# Antibody design against a putative Se/S carrier protein

The target is a putative Se/S carrier protein-like domain-containing protein from Paenibacillaceae, possibly represented here by a single domain. Its site is mostly helical and mixes hydrophobic, polar and charged side chains.

Target sequence: MVETTILYLAALTKRNKISLEVRCVLIAFDSTQQALRAEMLLEYAEIEIDICPTPKQITAGCALSIHFPESDLLAVKEVITGEQVEIRGIFRRIEDRYEPIEL

Starting antibody Fv: VH: QVQLVQSGAEVKKPGSSVKVSCKASGGNLSVFLFNWVRQAPGQGLEWMGGIFPALGRANYAQKFQGRVTITADKSTSTAYMELSSLRSEDTAVYYCARFVFAGLDFDSIEEVWGQGTTVTVSS VL: QSVLTQPPSASGTPGQRVTISCSGSSSNFGSLGVNWYQQLPGTAPKLLIYDYNKRQSGVPDRFSGSKSGTSASLAISGLQSEDEADYYCAAYDKSQKAYVFGGGIKLTVL

Predicted starting complex, target first:
């Protein structure tokens, strides 16, 4: 199930590269369970997200990351802190690099 | 300990609306997720929708889309559920709750339910 | 079909072990788990088990949960008269993006 989801999402991400540039903020995880939990909570909050492979530049235990628009950063932070979702970090993409964002 | 206290019972006529409140106390209420569940007499539990008060964003079960409005007032830590165009089959107990959607065992967010609000729709 | 299916009733005698089942689909049976609720007459539901087998604080050890495929079970050992209640399973259904309750099962203690 999780591996099939990862492969499906990787294919969608490659096809929708332009939409990923709009969604330049990502959450990385060390736990697949927490990644799936975050996906559910953010969808529940009606935040537009994409599930994508974690960039190789980011050391994380989970191969999935969640991408979202910068305009939703405050809302995402509130969900993550309020529901105590365990994450590796939140990162902003700047060109081809990723800079951590304080939670 | 977080507690959820709901508004009192209501008797309504068909075609009217009802607005039930749910006040939370304790915990960090700015990130508290409220859910609404109803139960008609002799029937099971039915999820209606929910809201993150800090975001003002609500999610609705498809069955209630268009008739239910869920809102929140962050400053008073209160969520509201308004059901319009009432019919006799809307007679039920309405609960607010915070669900645990998996996750942490320790320091965890505990699932909490309100005491329920009986809404009776009769002509 | 994303509905959680439960038998309508079950019964047991004091001291027995009873098992209550809940069947679903892959869209409700994931890493977010299945929760179990007890509802005594005239009261709000009470969470017993979350994430298939994790016991909520304050719930006695005689309540336990398990998973097999797209089925979940709640077991009650050492059945007591106060265990007579309605029991619901519930899960987040990813296909509907909604929380879903089973139809409930009335447990009678004879």
């Amino acid at each position: 199930m999780v591996e099939t989801t990862i492969l499906y999402l990787a294919a969608l991400t490659k096809r929708n590269k332009i939409s990923l540039e709009v969604r330049c903020v990502l959450i990385a995880f060390d736990s697949t369970q927490q990644a799936l939990r975050a996906e559910m909570l953010l969808e529940y909050a009606e935040i537009e997200i994409d599930i994508c492979p974690t960039p190789k530049q980011i050391t994380a235990g989970c191969a999935l990351s969640i991408h979202f628009p910068e305009s939703d950063l405050l809302a995402v932070k509130e969900v993550i802190t309020g529901e105590q979702v365990e994450i590796r970090g939140i990162f902003r993409r700047i060109e081809d690099r990723y800079e951590p964002i304080e939670l | 300990q977080v507690q959820l206290v709901q508004s009192g019972a209501e008797v309504k006529k068909p075609g009217s609306s009802v607005k039930v409140s749910c006040k939370a106390s304790g915990g960090n209420l700015s990130v508290f997720l409220f859910n609404w569940v109803r139960q008609a007499p002799g029937q099971g539990l039915e999820w209606m929708g929910g809201i993150f008060p800090a975001l003002g964003r609500a999610n609705y079960a498809q069955k209630f889309q268009g008739r239910v409005t869920i809102t929140a007032d962050k400053s008073t830590s209160t969520a509201y559920m308004e059901l319009s165009s009432l019919r006799s089959e809307d007679t039920a107990v309405y609960y607010c709750a915070r669900f645990v959607f998996a996750g942490l065992d320790f320091d965890s967010i505990e699932e909490v339910w309100g005491q329920g609000t009986t809404v009776t729709v009769s002509s | 079909q994303s509905v959680l299916t439960q038998p309508p009733s079950a019964s047991g005698t004091p001291g027995q072990r009873v098992t209550i089942s809940c069947s679903g689909s892959s869209s409700n049976f994931g890493s977010l788990g299945v929760n179990w609720y007890q509802q005594l007459p005239g009261t709000a539901p009470k969470l017993l088990i979350y994430d298939y087998n994790k016991r909520q604080s304050g719930v006695p050890d005689r309540f336990s949960g398990s998973k097999s495929g797209t089925s979940a079970s709640l077991a009650i050992s050492g059945l007591q008269s106060e265990d007579e209640a309605d029991y619901y399973c519930a899960a987040y259904d990813k296909s509907q993006k909604a929380y879903v309750f089973g139809g409930g099962i009335k447990l009678t203690v004879l």

All structures and binding changes here are computed predictions, and none has been confirmed by measurement. Antibody residues are marked heavy or light and numbered sequentially along each chain. Each candidate is made from the best design so far and compared with it.

## The heavy-chain loops

Do heavy N35W and D107A damage the interface? Yes, binding is predicted to suffer. A bulky indole replaces a small amide in CDR-H1, and CDR-H3 loses a negative charge. Neither this candidate nor the starting design can be placed reliably on the target, so contacts cannot explain the result.

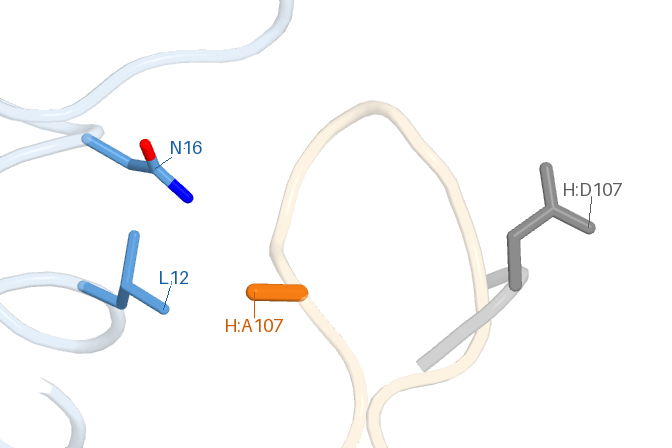
Heavy D107A is shown near target Leu12 and Asn16, with the old binder laid onto the new pose, the old side chain gray, the new one orange and target residues blue. The close-ups each come from a single predicted structure, whose polar contacts are dashed; the text counts only contacts that most of the models share.

What is the impact of heavy G50M and F52I? Predicted binding strength decreases. CDR-H2 gains a long side chain where it had none and trades an aromatic ring for a branched aliphatic group. Placement remains uncertain, and neither substitution can be singled out.

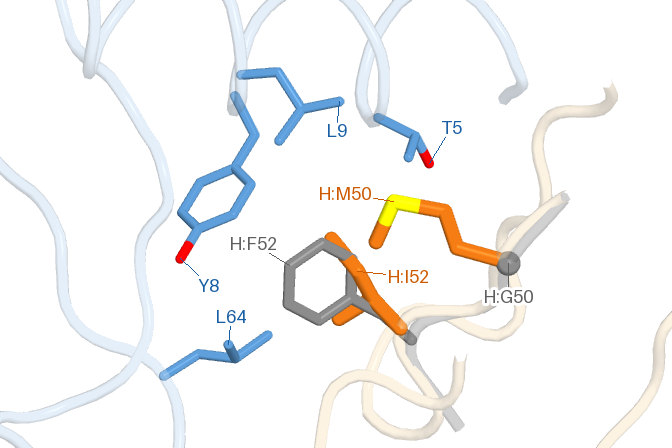
Heavy G50M and F52I appear with target Thr5, Tyr8, Leu9 and Leu64, with the old binder overlaid on the new pose.

Are heavy V31I and G103H bad news? Yes, modelled binding suffers. The first slightly enlarges a CDR-H1 side chain, while the second replaces a flexible CDR-H3 glycine with histidine. There are no dependable contacts to show which matters.

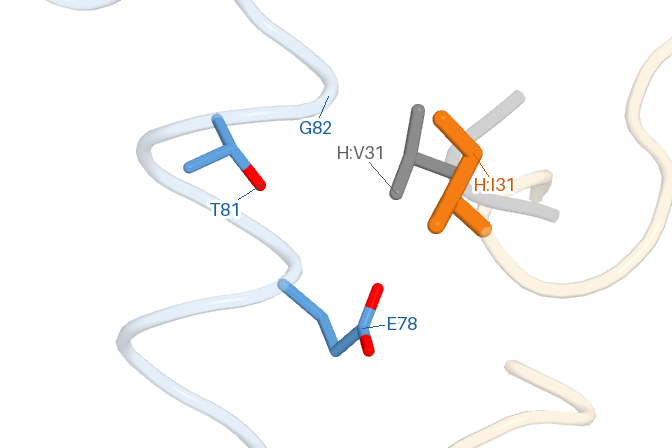
Heavy V31I is shown with target Glu78, Thr81 and Gly82.

Does heavy A102D harm the interface? Yes, binding is expected to weaken. Aspartate adds bulk and negative charge to CDR-H3. Either might be unwelcome, but the complex is too uncertain to tell.

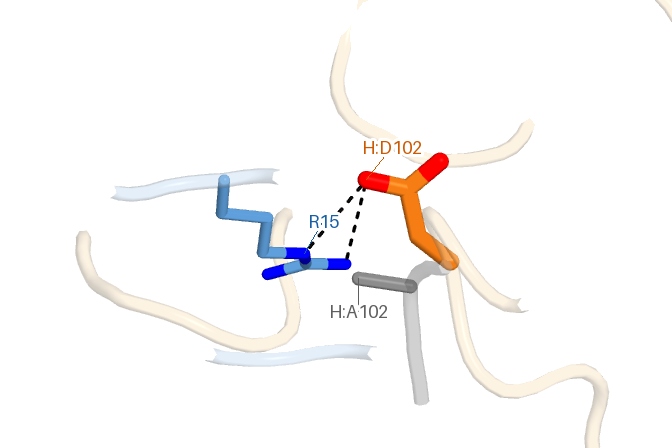
Heavy A102D appears beside target Arg15, with the old binder laid onto the new pose.

## Loops of both chains

How do heavy A58N and light K94I affect binding? Its computed strength falls. CDR-H2 gains a polar amide, and CDR-L3 exchanges a positive charge for a hydrophobic group. No settled binding arrangement emerges to explain the loss.

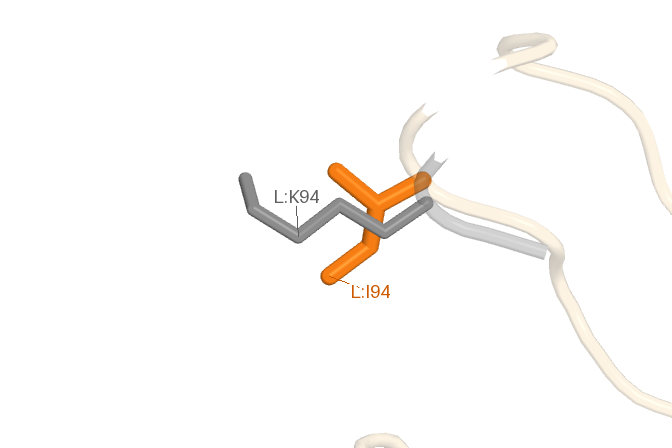
Light K94I is shown with the old binder overlaid on the new pose and no target residue close enough to draw.

Is heavy L33F bad for binding? Yes, predicted binding declines. This CDR-H1 position stays hydrophobic but takes on a larger, flatter side chain. Without a trustworthy placement, the cause stays open.

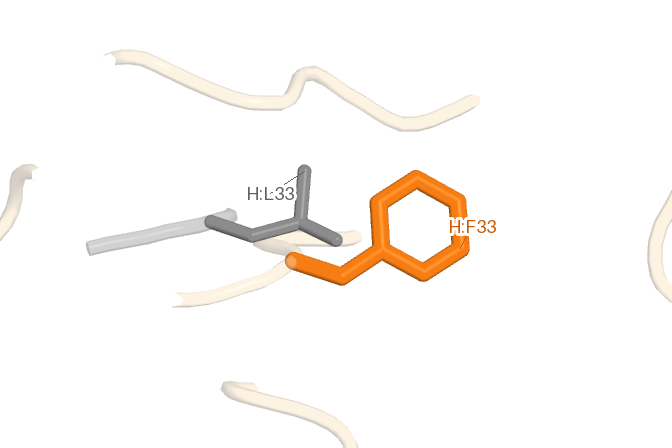
Heavy L33F appears with the old binder laid onto the new pose and no target residue within drawing distance.

Does heavy R57W damage the interface? Yes, binding is predicted to drop. CDR-H2 loses a flexible, positively charged side chain and gains a rigid aromatic one. That rules out a salt bridge here, although no partner can be assigned in either design.

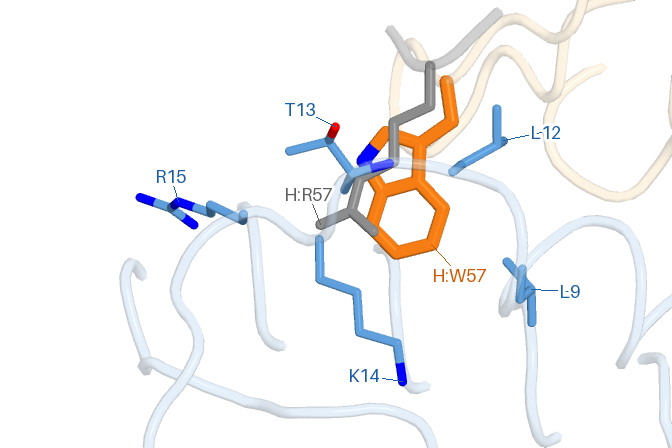
Heavy R57W is shown with target Leu9, Leu12, Thr13, Lys14 and Arg15, with the old binder overlaid on the new pose.

What do heavy F101P and light S31R do to binding? Its modelled strength decreases. Proline removes an aromatic ring and constrains the CDR-H3 backbone, while arginine adds length and charge to CDR-L1. The contacts are again too doubtful to interpret, and the starting design remains the best design so far.

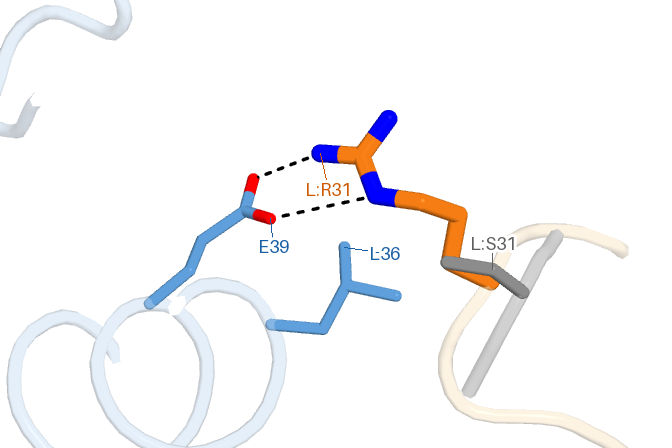
Light S31R appears near target Leu36 and Glu39, with the old binder laid onto the new pose.

Is heavy A102G bad news? No, predicted binding rises, and the substitution is carried forward. With alanine the antibody had no reliable placement. Now it settles on the site, with heavy Gly102 just brushing target Gln33, Gln34 and Arg37. Such light contact suggests an indirect benefit: removing the methyl group may let CDR-H3 bend differently or approach the helix more closely. That would also fit the earlier loss with the larger aspartate.

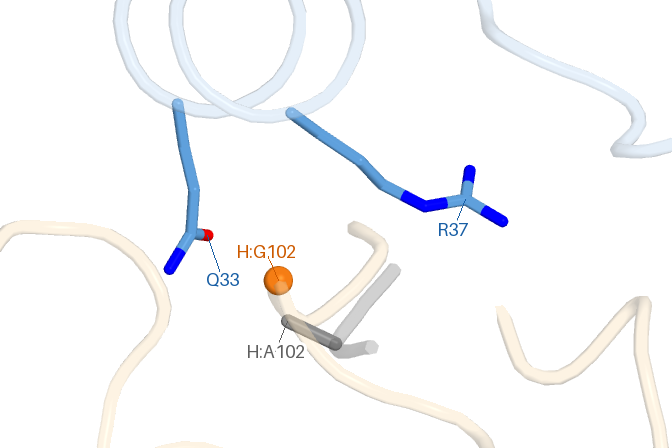
Heavy A102G is shown with target Gln33 and Arg37.

Do heavy N35R and G102D hurt the interface? Yes, predicted binding suffers greatly. Heavy Asn35 had grazed target Tyr44, and heavy Gly102 had lain lightly against target Gln33, Gln34 and Arg37. With larger, charged residues at both positions, the placement becomes uncertain. Crowding is plausible, since earlier candidates enlarging either position also lost, but this pair does not separate the effects.

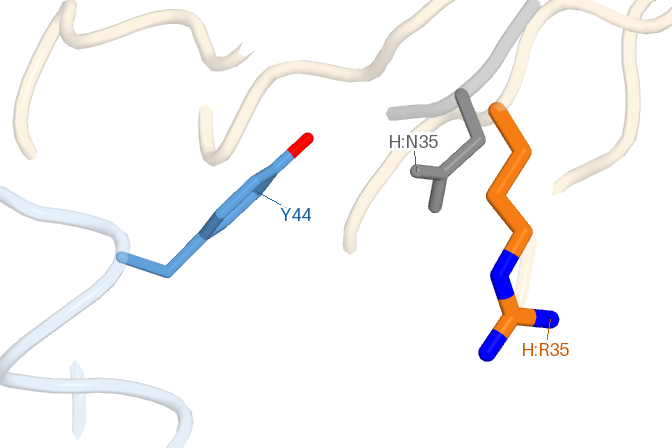
Heavy N35R appears beside target Tyr44, with the candidate laid onto the earlier design's pose.

## Around target Tyr44 and Gly82

What is the effect of heavy F52I alone? Computed binding strength falls sharply. The CDR-H2 phenylalanine had rested against target Leu41, Tyr44, Ala45 and Val79, whereas the isoleucine version has no dependable placement. Hydrophobicity alone seems insufficient: a broad ring probably covers this patch in a way that a shorter, branched side chain cannot.

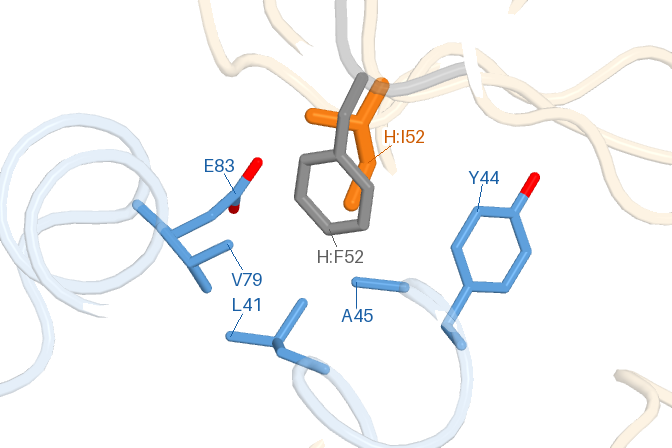
Heavy F52I is shown with target Leu41, Tyr44, Ala45, Val79 and Glu83.

Do heavy F32Q and I51L spell trouble? Yes, modelled binding is much weaker. Heavy Phe32 had only skimmed target Gly82 and Glu83, and heavy Ile51 had scarcely reached target Tyr44, yet the candidate loses its defined position. Those faint contacts do not explain so large a drop. One or both residues may instead support the shape of their loops.

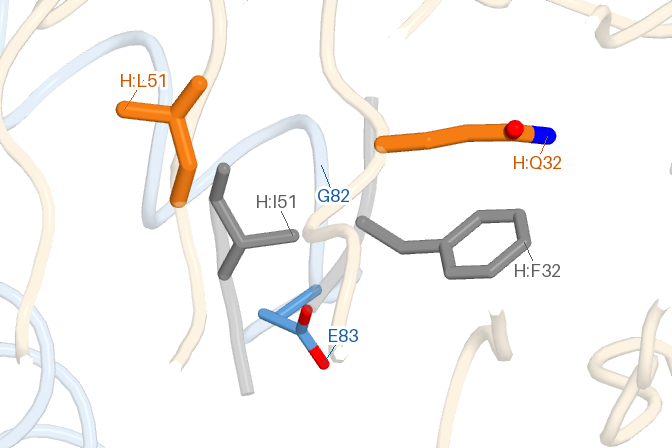
Heavy F32Q and I51L appear with target Gly82 and Glu83.

Does heavy R98T damage the interface? Yes, binding is expected to suffer severely. From the base of CDR-H3, arginine had hydrogen-bonded to the backbone of target Gly82. With threonine, no reliable complex emerges. The shorter side chain probably cannot reach that backbone, and it also gives up a positive charge near target Glu83.

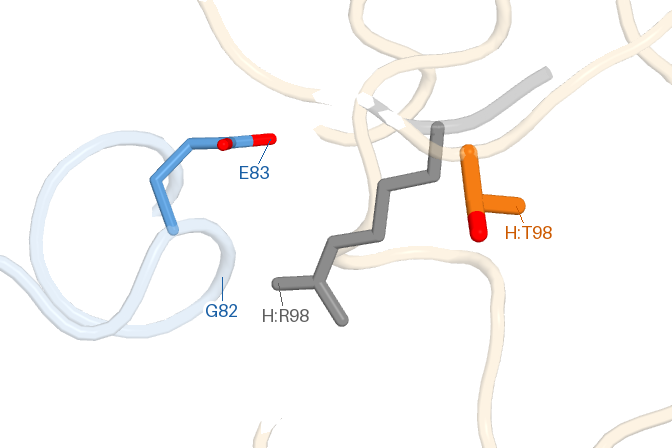
Heavy R98T is shown with target Gly82 and Glu83, with the candidate overlaid on the earlier design's pose.

How do heavy G50E and light Y92F change binding? Its predicted strength drops steeply. The backbone of heavy Gly50 had hydrogen-bonded to target Tyr44, while light Tyr92 had leaned on target Met40. The candidate cannot be placed with confidence. Glutamate may crowd the space around target Tyr44, or the hydroxyl lost from the light chain may matter, but neither change is tested alone.

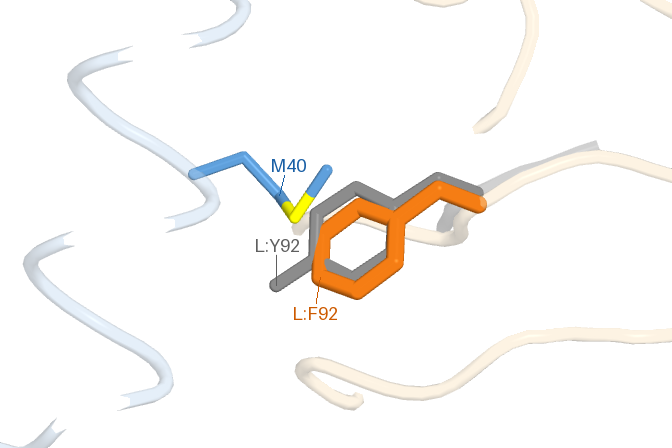
Light Y92F appears beside target Met40, with the candidate laid onto the earlier design's pose.

## Along target Ala75 to Glu86

Are heavy L55V and F106D bad news? No, predicted binding rises greatly, and both substitutions join heavy A102G in the best design so far. In CDR-H2, heavy Leu55 had contacted target Ala75 and Glu78. The smaller valine nestles against target Ala45, Ile47 and Ala75, a more uniformly hydrophobic setting. In CDR-H3, heavy Phe106 had lain against target Glu86, while the aspartate makes no lasting target contact and may be comfortable in water.

Elsewhere, heavy Arg57 shifts its hydrogen bond from the backbone of target Ala45 to that of Glu46, and also rests against that residue. Heavy Phe101 gains contact with target Leu41. Heavy Leu33 loses its backbone hydrogen bond to target Glu83, and light Leu32 leaves target Leu36. The gain may reflect a better overall fit, and neither substitution can take sole credit.

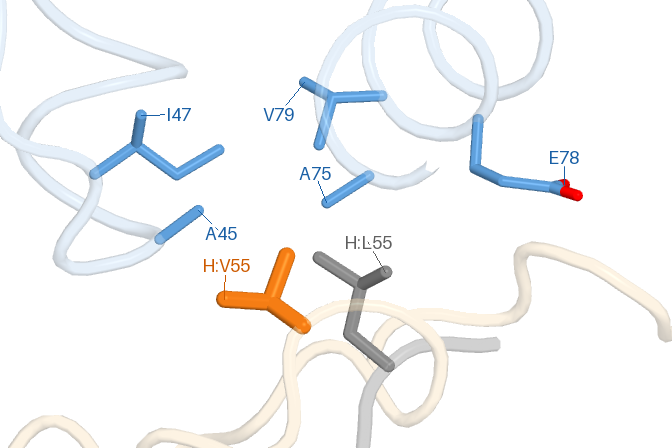
Heavy L55V is shown with target Ala45, Ile47, Ala75, Glu78 and Val79.

Does heavy I109F harm the interface? Yes, computed binding is far weaker. The CDR-H3 isoleucine had sat against target Glu83 and Gln84, and phenylalanine keeps those neighbours while also reaching Gly82. However, heavy Gly103 loses its backbone hydrogen bond to target Gln34, and light Ser31 loses its hydrogen bonds to the backbone of target Leu36 and Arg37. The larger ring may shift the antibody, gaining local contact at the expense of bonds across the site.

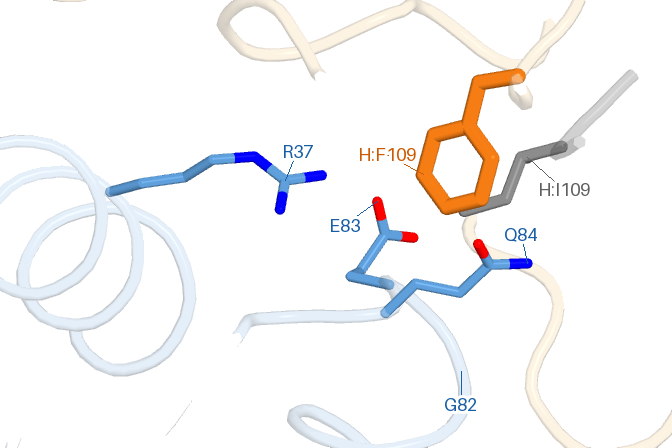
Heavy I109F appears with target Arg37, Gly82, Glu83 and Gln84.

What is the impact of heavy V31S? Predicted binding strength is about the same, so valine stays. Valine had pressed against target Glu78 and Gly82, while serine only grazes Gly82. Heavy Trp47 gains a hydrogen bond to target Tyr44, and heavy Leu104 gains packing against target Arg37 as light Ser31 loses it. Heavy Phe52 trades target Tyr44 and Glu83 for Glu78. These gains and losses may roughly cancel.

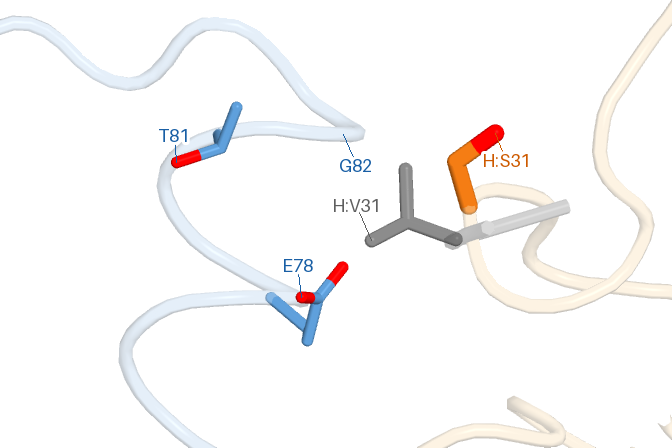
Heavy V31S is shown with target Glu78, Thr81 and Gly82.

## The assembled interface

The best design overall carries heavy L55V, A102G and F106D. It is predicted to bind far better than the starting design, with moderate confidence in the modelled interface.

Final sequence: VH: QVQLVQSGAEVKKPGSSVKVSCKASGGNLSVFLFNWVRQAPGQGLEWMGGIFPAVGRANYAQKFQGRVTITADKSTSTAYMELSSLRSEDTAVYYCARFVFGGLDDDSIEEVWGQGTTVTVSS VL: QSVLTQPPSASGTPGQRVTISCSGSSSNFGSLGVNWYQQLPGTAPKLLIYDYNKRQSGVPDRFSGSKSGTSASLAISGLQSEDEADYYCAAYDKSQKAYVFGGGIKLTVL

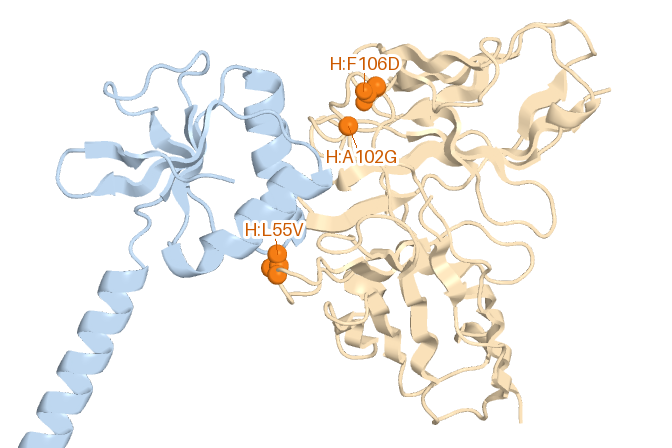
The whole final complex is shown with the target pale blue, the binder pale orange and the side chains that differ from the start as orange spheres.

## What this target wants

The predictions favor hydrophobic cover around target Tyr44, supplied by heavy Leu33, Trp47, Phe52 and Phe101 and light Tyr92, with a hydrogen bond from heavy Asn35. The case for an aromatic ring is clearest at heavy position 52. Compact heavy Val55 extends this cover, though its apparent benefit is seen only alongside heavy Asp106.

They also favor small residues beside target Gln34 to Arg37. Glycine is preferred at heavy position 102, where its backbone hydrogen-bonds to target Arg37, and heavy Gly103 and light Ser31 add nearby hydrogen bonds.

Long, positive side chains suit the surrounding acids. Heavy Arg98 forms a modelled salt bridge with target Glu83, heavy Arg57 with target Asp72, and light Lys94 with target Glu39 and Glu43.

Heavy position 31 appears to accept either valine or serine. The predictions argue most directly against replacing heavy Phe52 with isoleucine, shortening heavy Arg98 to threonine, enlarging heavy Ile109 to phenylalanine, or putting alanine or aspartate at heavy position 102.